# Fitting a minibinder to a DUF3617 family protein

The surface this binder covers is a patch of short strands, adjoining loops and a little helix on a DUF3617 family protein from Colwelliaceae. The binder is a helical miniprotein of 63 residues. Every structure and binding effect here is a computational prediction, with no experimental measurement behind it.

Target sequence: MMKYLLISILLLAWSFCVQSEEVFPWIMGKYSVQLKQPCTIQVQVNESLQEINNVFGKNIDCSIANLSQTNIPNAFVIGGGHILIIEKKINIGETCRRVSKALYLPNVGEAVISKKEVKSGNCDGHIEGNSAMYLVSPHLK

Starting binder sequence: MSLKEKVEAFLKKLEKTKDKDLMVKEFKEVYKFYAKKALKGYDPKDSDLYDEMKEKLKEFLNQ

Predicted structure:
Amino acid sequence: MMKYLLISILLLAWSFCVQSEEVFPWIMGKYSVQLKQPCTIQVQVNESLQEINNVFGKNIDCSIANLSQTNIPNAFVIGGGHILIIEKKINIGETCRRVSKALYLPNVGEAVISKKEVKSGNCDGHIEGNSAMYLVSPHLK
Amino acid sequence: MSLKEKVEAFLKKLEKTKDKDLMVKEFKEVYKFYAKKALKGYDPKDSDLYDEMKEKLKEFLNQ
């Protein structure tokens, strides 16, 4: 019996638990969504993986817009699917501005990133449903 | 407990508290259960329950 093997496994498990925070994809409808920098959206349906690269251009980071003071996505539910807001923040001195695009996750079809953008004069609020619909409307069928 | 029972319990707690940090933590626990189930297969009833729970959390956080 290898007693030292069991001790080693326990030490490794301890180190793993202390050292890392799990990256957790967000599941909406049939889609599993994960974001990597620079602004690369990984969208999975069953075994199929779709990547949407460089949403705001080369080497520009972004984030999924969250519910206020949380890390929970501010998602919108519509009759045809789900909408996530993908945003970049631009800090100029004390001023923070946002540029937002919609990731549309249709019940039927594939994920698409909006061509349109919405610009916001501050970073404290949230994108409202009518802005989400503006971004997504050209992609509805 | 089923996902439906977990969501119902979550929604009842939302009505009884003003503690935003607690409800965000509670949401994440129910989400983990939903996500594990959803990875085994898409179920539109489960998706609807999750959507309802998320919409109610959104309303609660905006109070």

All substitutions are in the binder. Each mutant is built from, and compared with, the best design so far, called the parent.

## L22E and K28L

Problem: In binder helix 2, Leu22 has no steady target contact, while Lys28 hydrogen-bonds to target Asn71. Is predicted binding improved by L22E with K28L?

Solution: It appears so, and this mutant becomes the parent. Leu28 and binder Val24 now pack against target Ile72, while Glu22 stays off the interface. Binder Lys54 gains a hydrogen bond to the backbone of target Pro73, and Lys58 loses its bond to target Asn74. Nonpolar cover for Ile72 may help, but neither substitution can be credited alone.

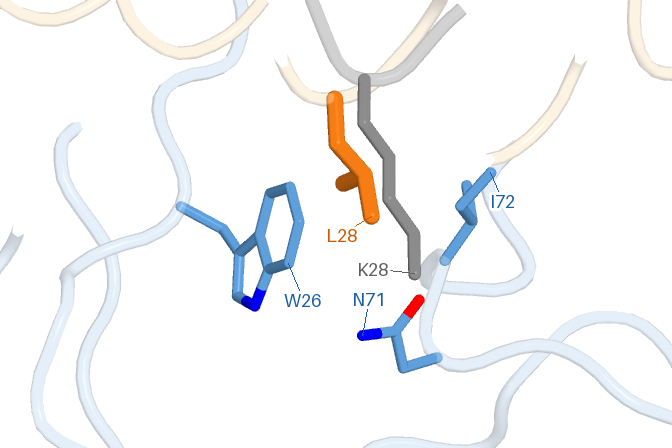
K28L near target Trp26, Asn71 and Ile72, with the old side chain gray, the new one orange and target residues blue. Only one of the repeated predictions is pictured each time, with dashes for its possible hydrogen bonds; some don't hold up in repeat predictions, and the text doesn't count them.

## K36W and K58M

Problem: Lys36 in helix 2 makes no lasting target contact. Lys58 in helix 3 rests on target Leu67 and hydrogen-bonds to the Ala75 backbone. What do K36W and K58M do to predicted binding?

Solution: They weaken it greatly, so the parent stays. Met58 keeps the Leu67 contact without the hydrogen bond, and Trp36 finds no partner. These modest changes do not explain so large a drop or reveal which substitution causes it.

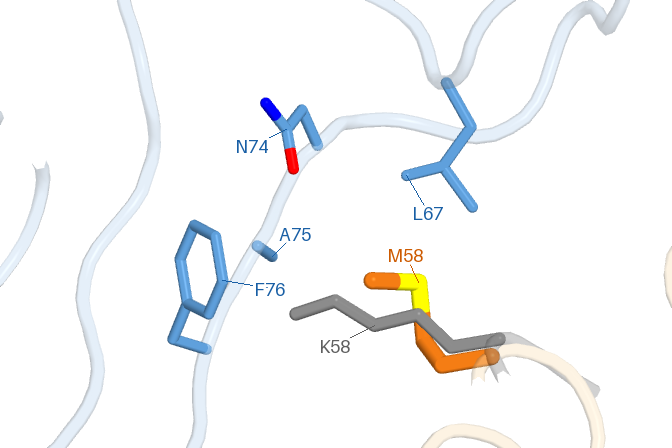
K58M near target Leu67, Asn74, Ala75 and Phe76.

## K54Y

Problem: Lys54 in helix 3 lies against target Ile72 and hydrogen-bonds to the Pro73 backbone. Does K54Y tend to improve or spoil predicted binding?

Solution: It tends to improve it, and is carried forward. Tyr54 packs against target Trp26, Leu67, Ile72 and Ala75 and hydrogen-bonds to the backbone at Pro73 and Ala75. Binder Phe27 and Tyr50 also reach target Trp26, though Tyr31 leaves target Phe24. Tyrosine probably suits this site because its ring fills nonpolar space while its hydroxyl satisfies the backbone.

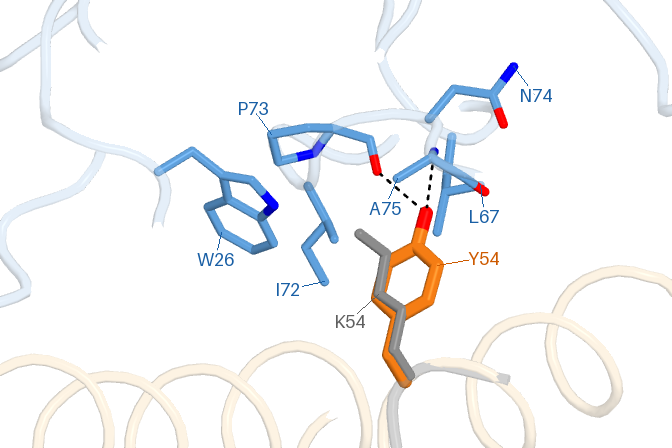
K54Y among target Trp26, Leu67, Ile72, Pro73 and Ala75.

## E29I and K32W

Problem: Neither Glu29 nor Lys32, both in helix 2, touches the target consistently. Is the binder predicted to bind better with E29I and K32W?

Solution: No, about the same, and neither is kept. Trp32 meets target Phe24, while Ile29 remains out of contact. The added aromatic contact may be too peripheral to matter.

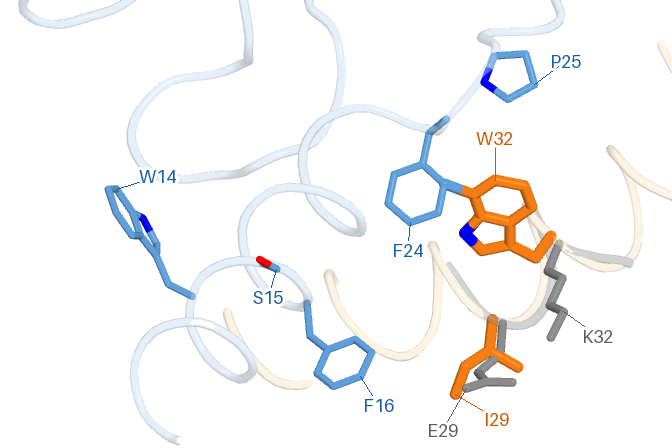
K32W and E29I, with target Trp14, Phe16, Phe24 and Pro25.

## P44E

Problem: Pro44, at the start of helix 3, has no stable target partner. Is the binder improved by P44E in the model?

Solution: It appears not; predicted binding holds, and the parent stays. Glu44 also misses the target, which likely explains the indifference, although binder Tyr54 loses contact with target Trp26.

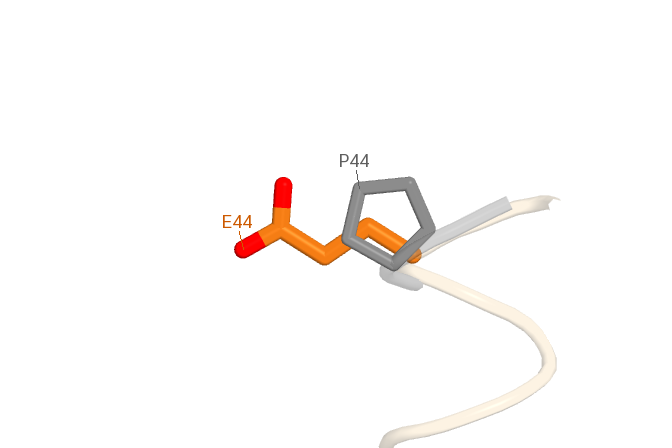
P44E, with no target residue close enough to draw.

## L28M and L61D

Problem: Leu28 in helix 2 now only grazes target Asn71 and Ile72, and Leu61 in helix 3 brushes target Leu67 and Thr70. What do L28M and L61D do to computed binding?

Solution: Nothing notable, so both are dropped. Met28 packs against target Trp26 and Ile72, while Asp61 skims Leu67 and Ser68. Binder Lys20, Tyr50 and Lys58 gain hydrogen bonds, but Tyr54 leaves target Trp26. The gains and losses may cancel.

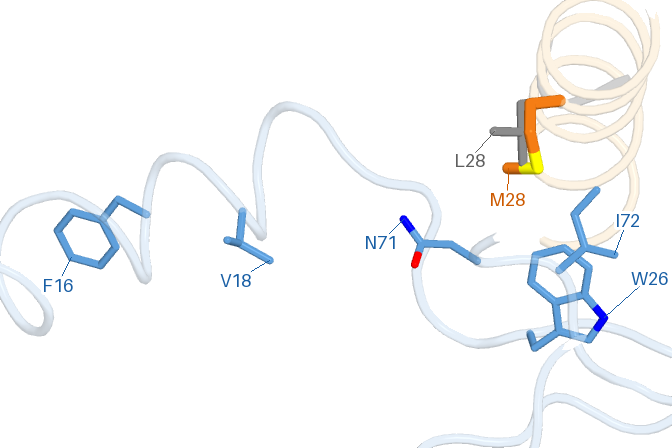
L28M near target Trp26, Asn71 and Ile72.

## E55Q

Problem: Glu55 in helix 3 leans on target Val77. Is E55Q expected to improve or spoil binding?

Solution: It seems to do neither, and is not kept. Gln55 leans on Val77 too, and binder Lys58 regains its bond to target Asn74. The contact probably depends on shape more than charge.

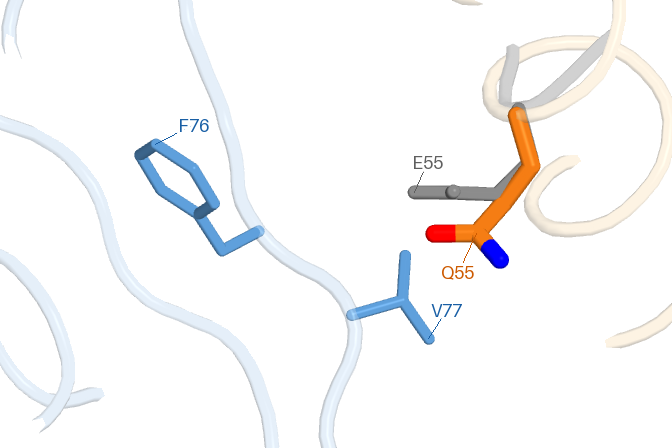
E55Q beside target Phe76 and Val77.

## Y42Q

Problem: Tyr42, in the loop between helices 2 and 3, covers target Gly29 and Lys30. Does the modelled binder bind better with Y42Q?

Solution: No, about the same, and the parent stands. Gln42 hydrogen-bonds to the backbone of target Gly29, and binder Tyr34 to that of target Ile27. Polar contacts apparently make up for the ring.

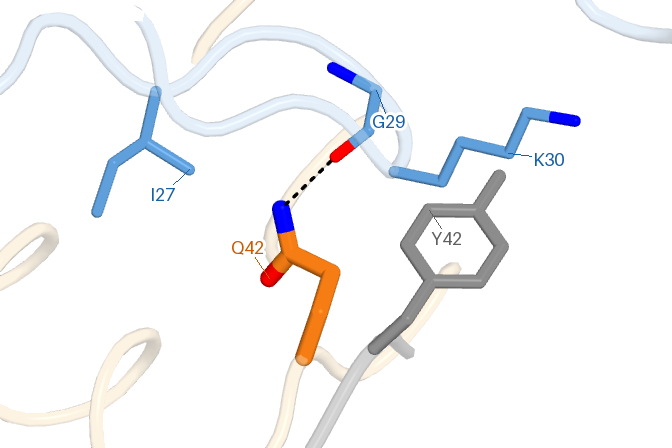
Y42Q near target Ile27, Gly29 and Lys30.

## K32L and Y54W

Problem: Lys32 in helix 2 lacks a steady partner. Tyr54 in helix 3 sits among target Trp26, Leu67, Ile72 and Ala75, bonded to the Pro73 and Ala75 backbone. Is predicted binding improved by K32L with Y54W?

Solution: It appears not; binding worsens, and both are discarded. Leu32 makes no steady contact. Trp54 reaches target Met28 but gives up Leu67 and the Ala75 hydrogen bond, while binder Phe27 and Tyr50 lose target Trp26. The bulkier ring may crowd its neighbours, though K32L could also contribute.

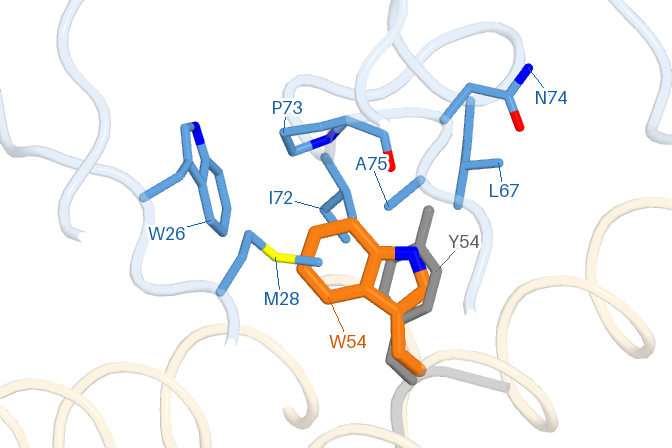
Y54W among target Trp26, Met28, Leu67, Ile72, Pro73 and Ala75.

## F27V and S47H

Problem: Phe27 in helix 2 packs against target Trp26 and Ile72, and Ser47 in helix 3 just reaches target Gly29. What do F27V and S47H do to modelled binding?

Solution: They weaken it sharply, and the parent stays. Val27 keeps Ile72 but loses Trp26, while His47 presses against Gly29. A gap left by the smaller valine, crowding by histidine, or both could be responsible.

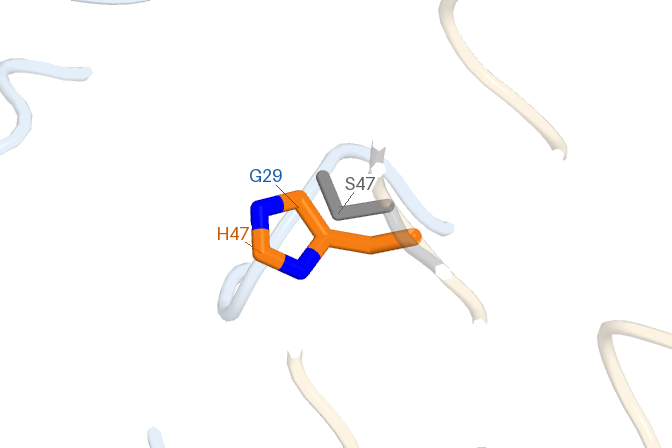
S47H beside target Gly29.

## D51E

Problem: Asp51 in helix 3 contacts target Val77 and hydrogen-bonds to His82. Does D51E tend to improve or spoil computed binding?

Solution: It seems to do neither, so Asp51 stays. The longer Glu51 loses His82 and only brushes target Met28, Gly29 and Val77. New contacts from binder Tyr54 to target Met28, and from Lys58 to target Asn74, may compensate.

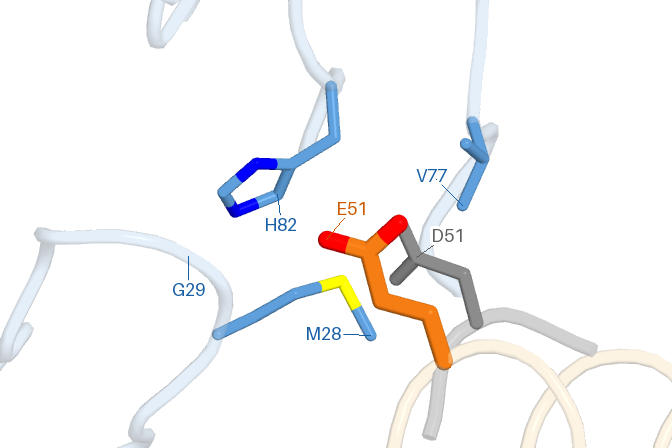
D51E near target Met28, Gly29, Val77 and His82.

## Y31W

Problem: Tyr31 in helix 2 rests on target Trp26 and hydrogen-bonds to the Pro25 and Ile27 backbone. Is the binder expected to bind better with Y31W?

Solution: No, about the same, and the parent is retained. Trp31 spreads over target Val23, Pro25, Trp26 and Ile27 and bonds to the Glu22 backbone instead. The broader packing may merely offset the lost hydrogen bonds and binder Phe27's separation from target Trp26.

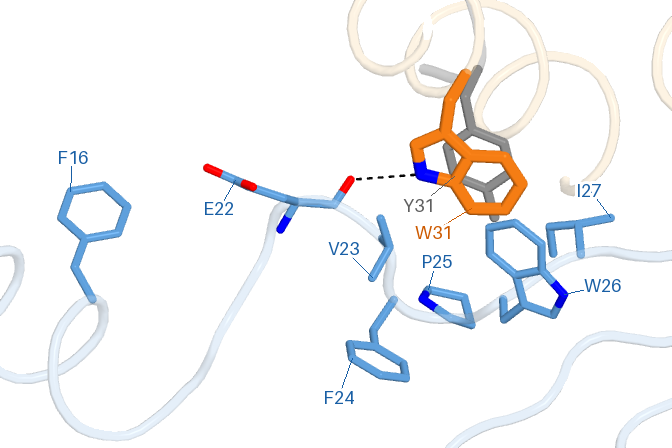
Y31W along target Glu22, Val23, Pro25, Trp26 and Ile27.

## K32R

Problem: Lys32 in helix 2 still has no regular target contact. Is the binder improved by K32R?

Solution: It appears not; predicted binding is unchanged, and Lys32 stays. Arg32 keeps the positive charge and only grazes target Phe24, probably too lightly to matter.

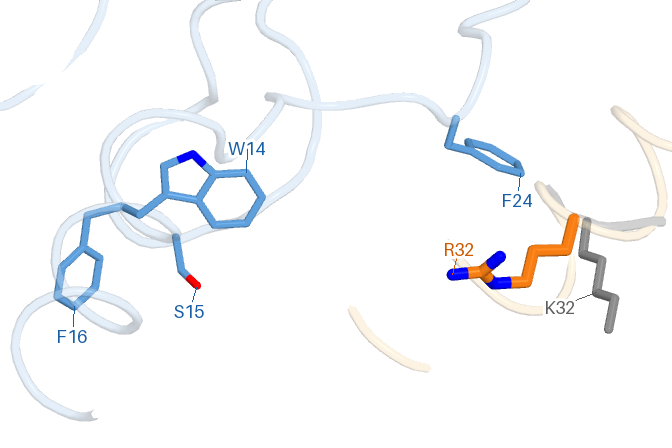
K32R, with target Trp14, Phe16 and Phe24.

## Y50F

Problem: Tyr50 in helix 3 packs against target Trp26. What does Y50F do to predicted binding?

Solution: It strengthens it, and this mutant becomes the parent. Phe50 touches both target Trp26 and Met28. Binder Tyr54 also reaches Met28, Tyr31 meets target Val23, and Tyr34 bonds to the target Ile27 backbone. Removing the hydroxyl likely lets the ring settle on this nonpolar patch without the cost of burying a polar group.

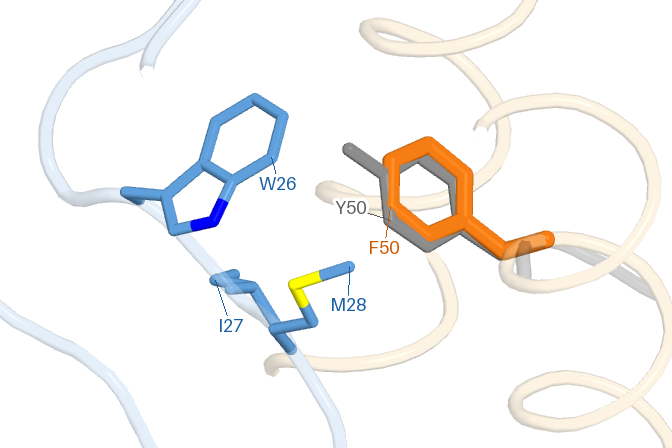
Y50F beside target Trp26, Ile27 and Met28.

## S47A

Problem: Ser47 in helix 3 makes glancing contact with target Gly29. Is S47A predicted to improve or spoil binding?

Solution: It seems to do neither, and is dropped. Ala47 sits against Gly29, while binder Tyr31 and Tyr34 lose their newly gained contacts. Either small side chain apparently fits here.

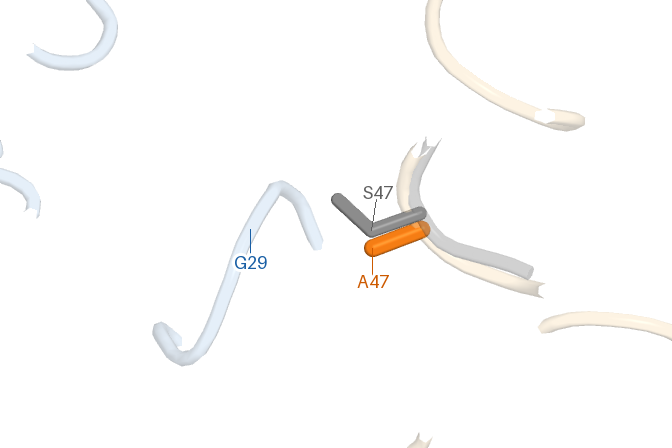
S47A beside target Gly29.

## K32H and K58Y

Problem: Lys32 in helix 2 now forms a salt bridge with target Glu22. Lys58 in helix 3 touches target Leu67 and hydrogen-bonds to Asn74 and the Ala75 backbone. Does the binder bind better in the model with K32H and K58Y?

Solution: No, about the same, so the parent stays. His32 loses the salt bridge, and Tyr58 packs against target Leu67 and Phe76 without the lysine's hydrogen bonds. Binder Asn62 gains a bond to target His126. Either the new contacts compensate or the lysines contribute little.

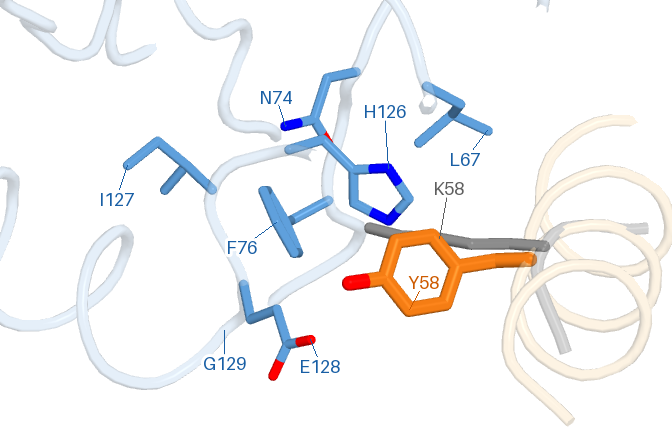
K58Y near target Leu67, Asn74, Phe76 and His126.

## L28T and K58G

Problem: Leu28 in helix 2 now rests against target Glu22, while Lys58 in helix 3 contacts target Leu67, Asn74 and Ala75. Is computed binding improved by L28T with K58G?

Solution: It appears not; little changes, and neither is kept. Thr28 skims target Val23 and Ile72, Gly58 has no steady contact, and binder Val24 picks up target Thr70. Lys58 thus seems dispensable in this parent, which argues against blaming the earlier K36W and K58M drop simply on its lost hydrogen bond.

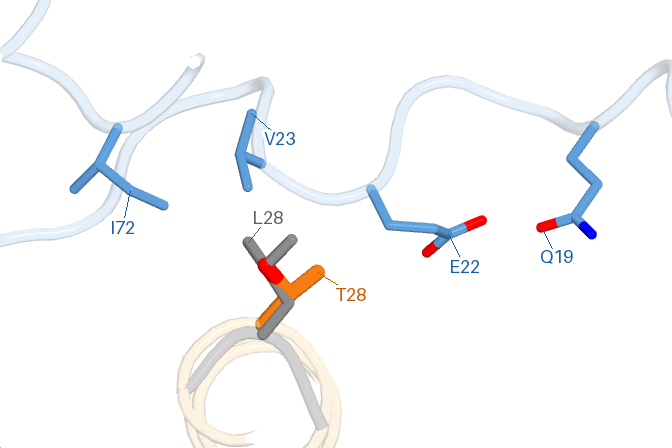
L28T near target Glu22, Val23 and Ile72.

## F27W

Problem: Phe27 in helix 2 spans target Trp26 and Ile72. What does F27W do to expected binding?

Solution: Nothing notable, and Phe27 stays. Trp27 keeps the same partners, though binder Tyr54 leaves target Met28 and Lys58 loses its bond to target Asn74. Either aromatic ring seems able to do this job.

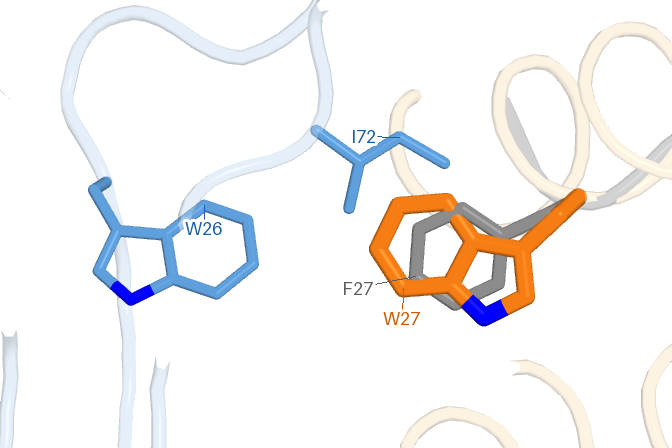
F27W beside target Trp26 and Ile72.

## L28G

Problem: Leu28 in helix 2 lies against target Glu22. Does L28G tend to improve or spoil modelled binding?

Solution: It seems to do neither, and the parent stays. Gly28 has no lasting target contact, while binder Val24 gains target Thr70 and Tyr31 and Lys58 each lose some contact. Leucine's packing apparently matters little here, so the first mutant's gain may owe more to removing Lys28 or to L22E.

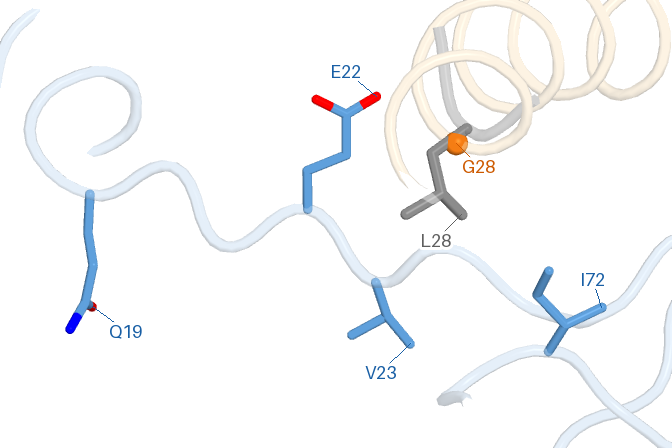
L28G near target Glu22, Val23 and Ile72.

## What this target wants from a binder

The best design carries L22E, K28L, Y50F and K54Y. It is predicted to bind far better than the starting binder, and its interface is modelled with confidence.

Final binder sequence: MSLKEKVEAFLKKLEKTKDKDEMVKEFLEVYKFYAKKALKGYDPKDSDLFDEMYEKLKEFLNQ

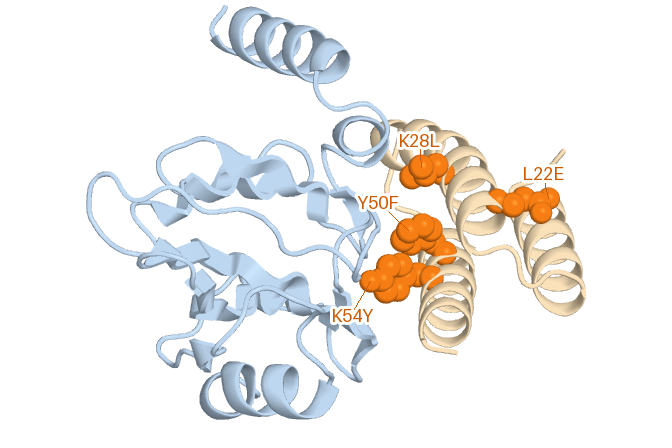
The final complex, with the target pale blue, the binder pale orange and side chains that differ from the start as orange spheres.

The predictions favor aromatic rings gathered around target Trp26 and the neighbouring Met28, Leu67 and Ile72. The clearest evidence is for binder Tyr54, which combines packing with backbone hydrogen bonds, and Phe50, which does better without a hydroxyl. Binder positions 27 and 31 complete the cluster, and each accepts tryptophan without gain. Binder Tyr34, Ala38 and Leu39 cover target Ile27, though no mutant tests them.

Around this core, the predictions are permissive. Binder positions 28, 32, 42, 44, 51, 55, 58 and 61 all tolerate some change, even where a hydrogen bond or salt bridge is lost.

The combinations to avoid are K36W with K58M, F27V with S47H and, less severely, K32L with Y54W. None isolates a culprit, but the cautious reading of the predictions favors an aromatic ring at 27, a small side chain at 47, tyrosine at 54 and no bulky nonpolar addition at 36.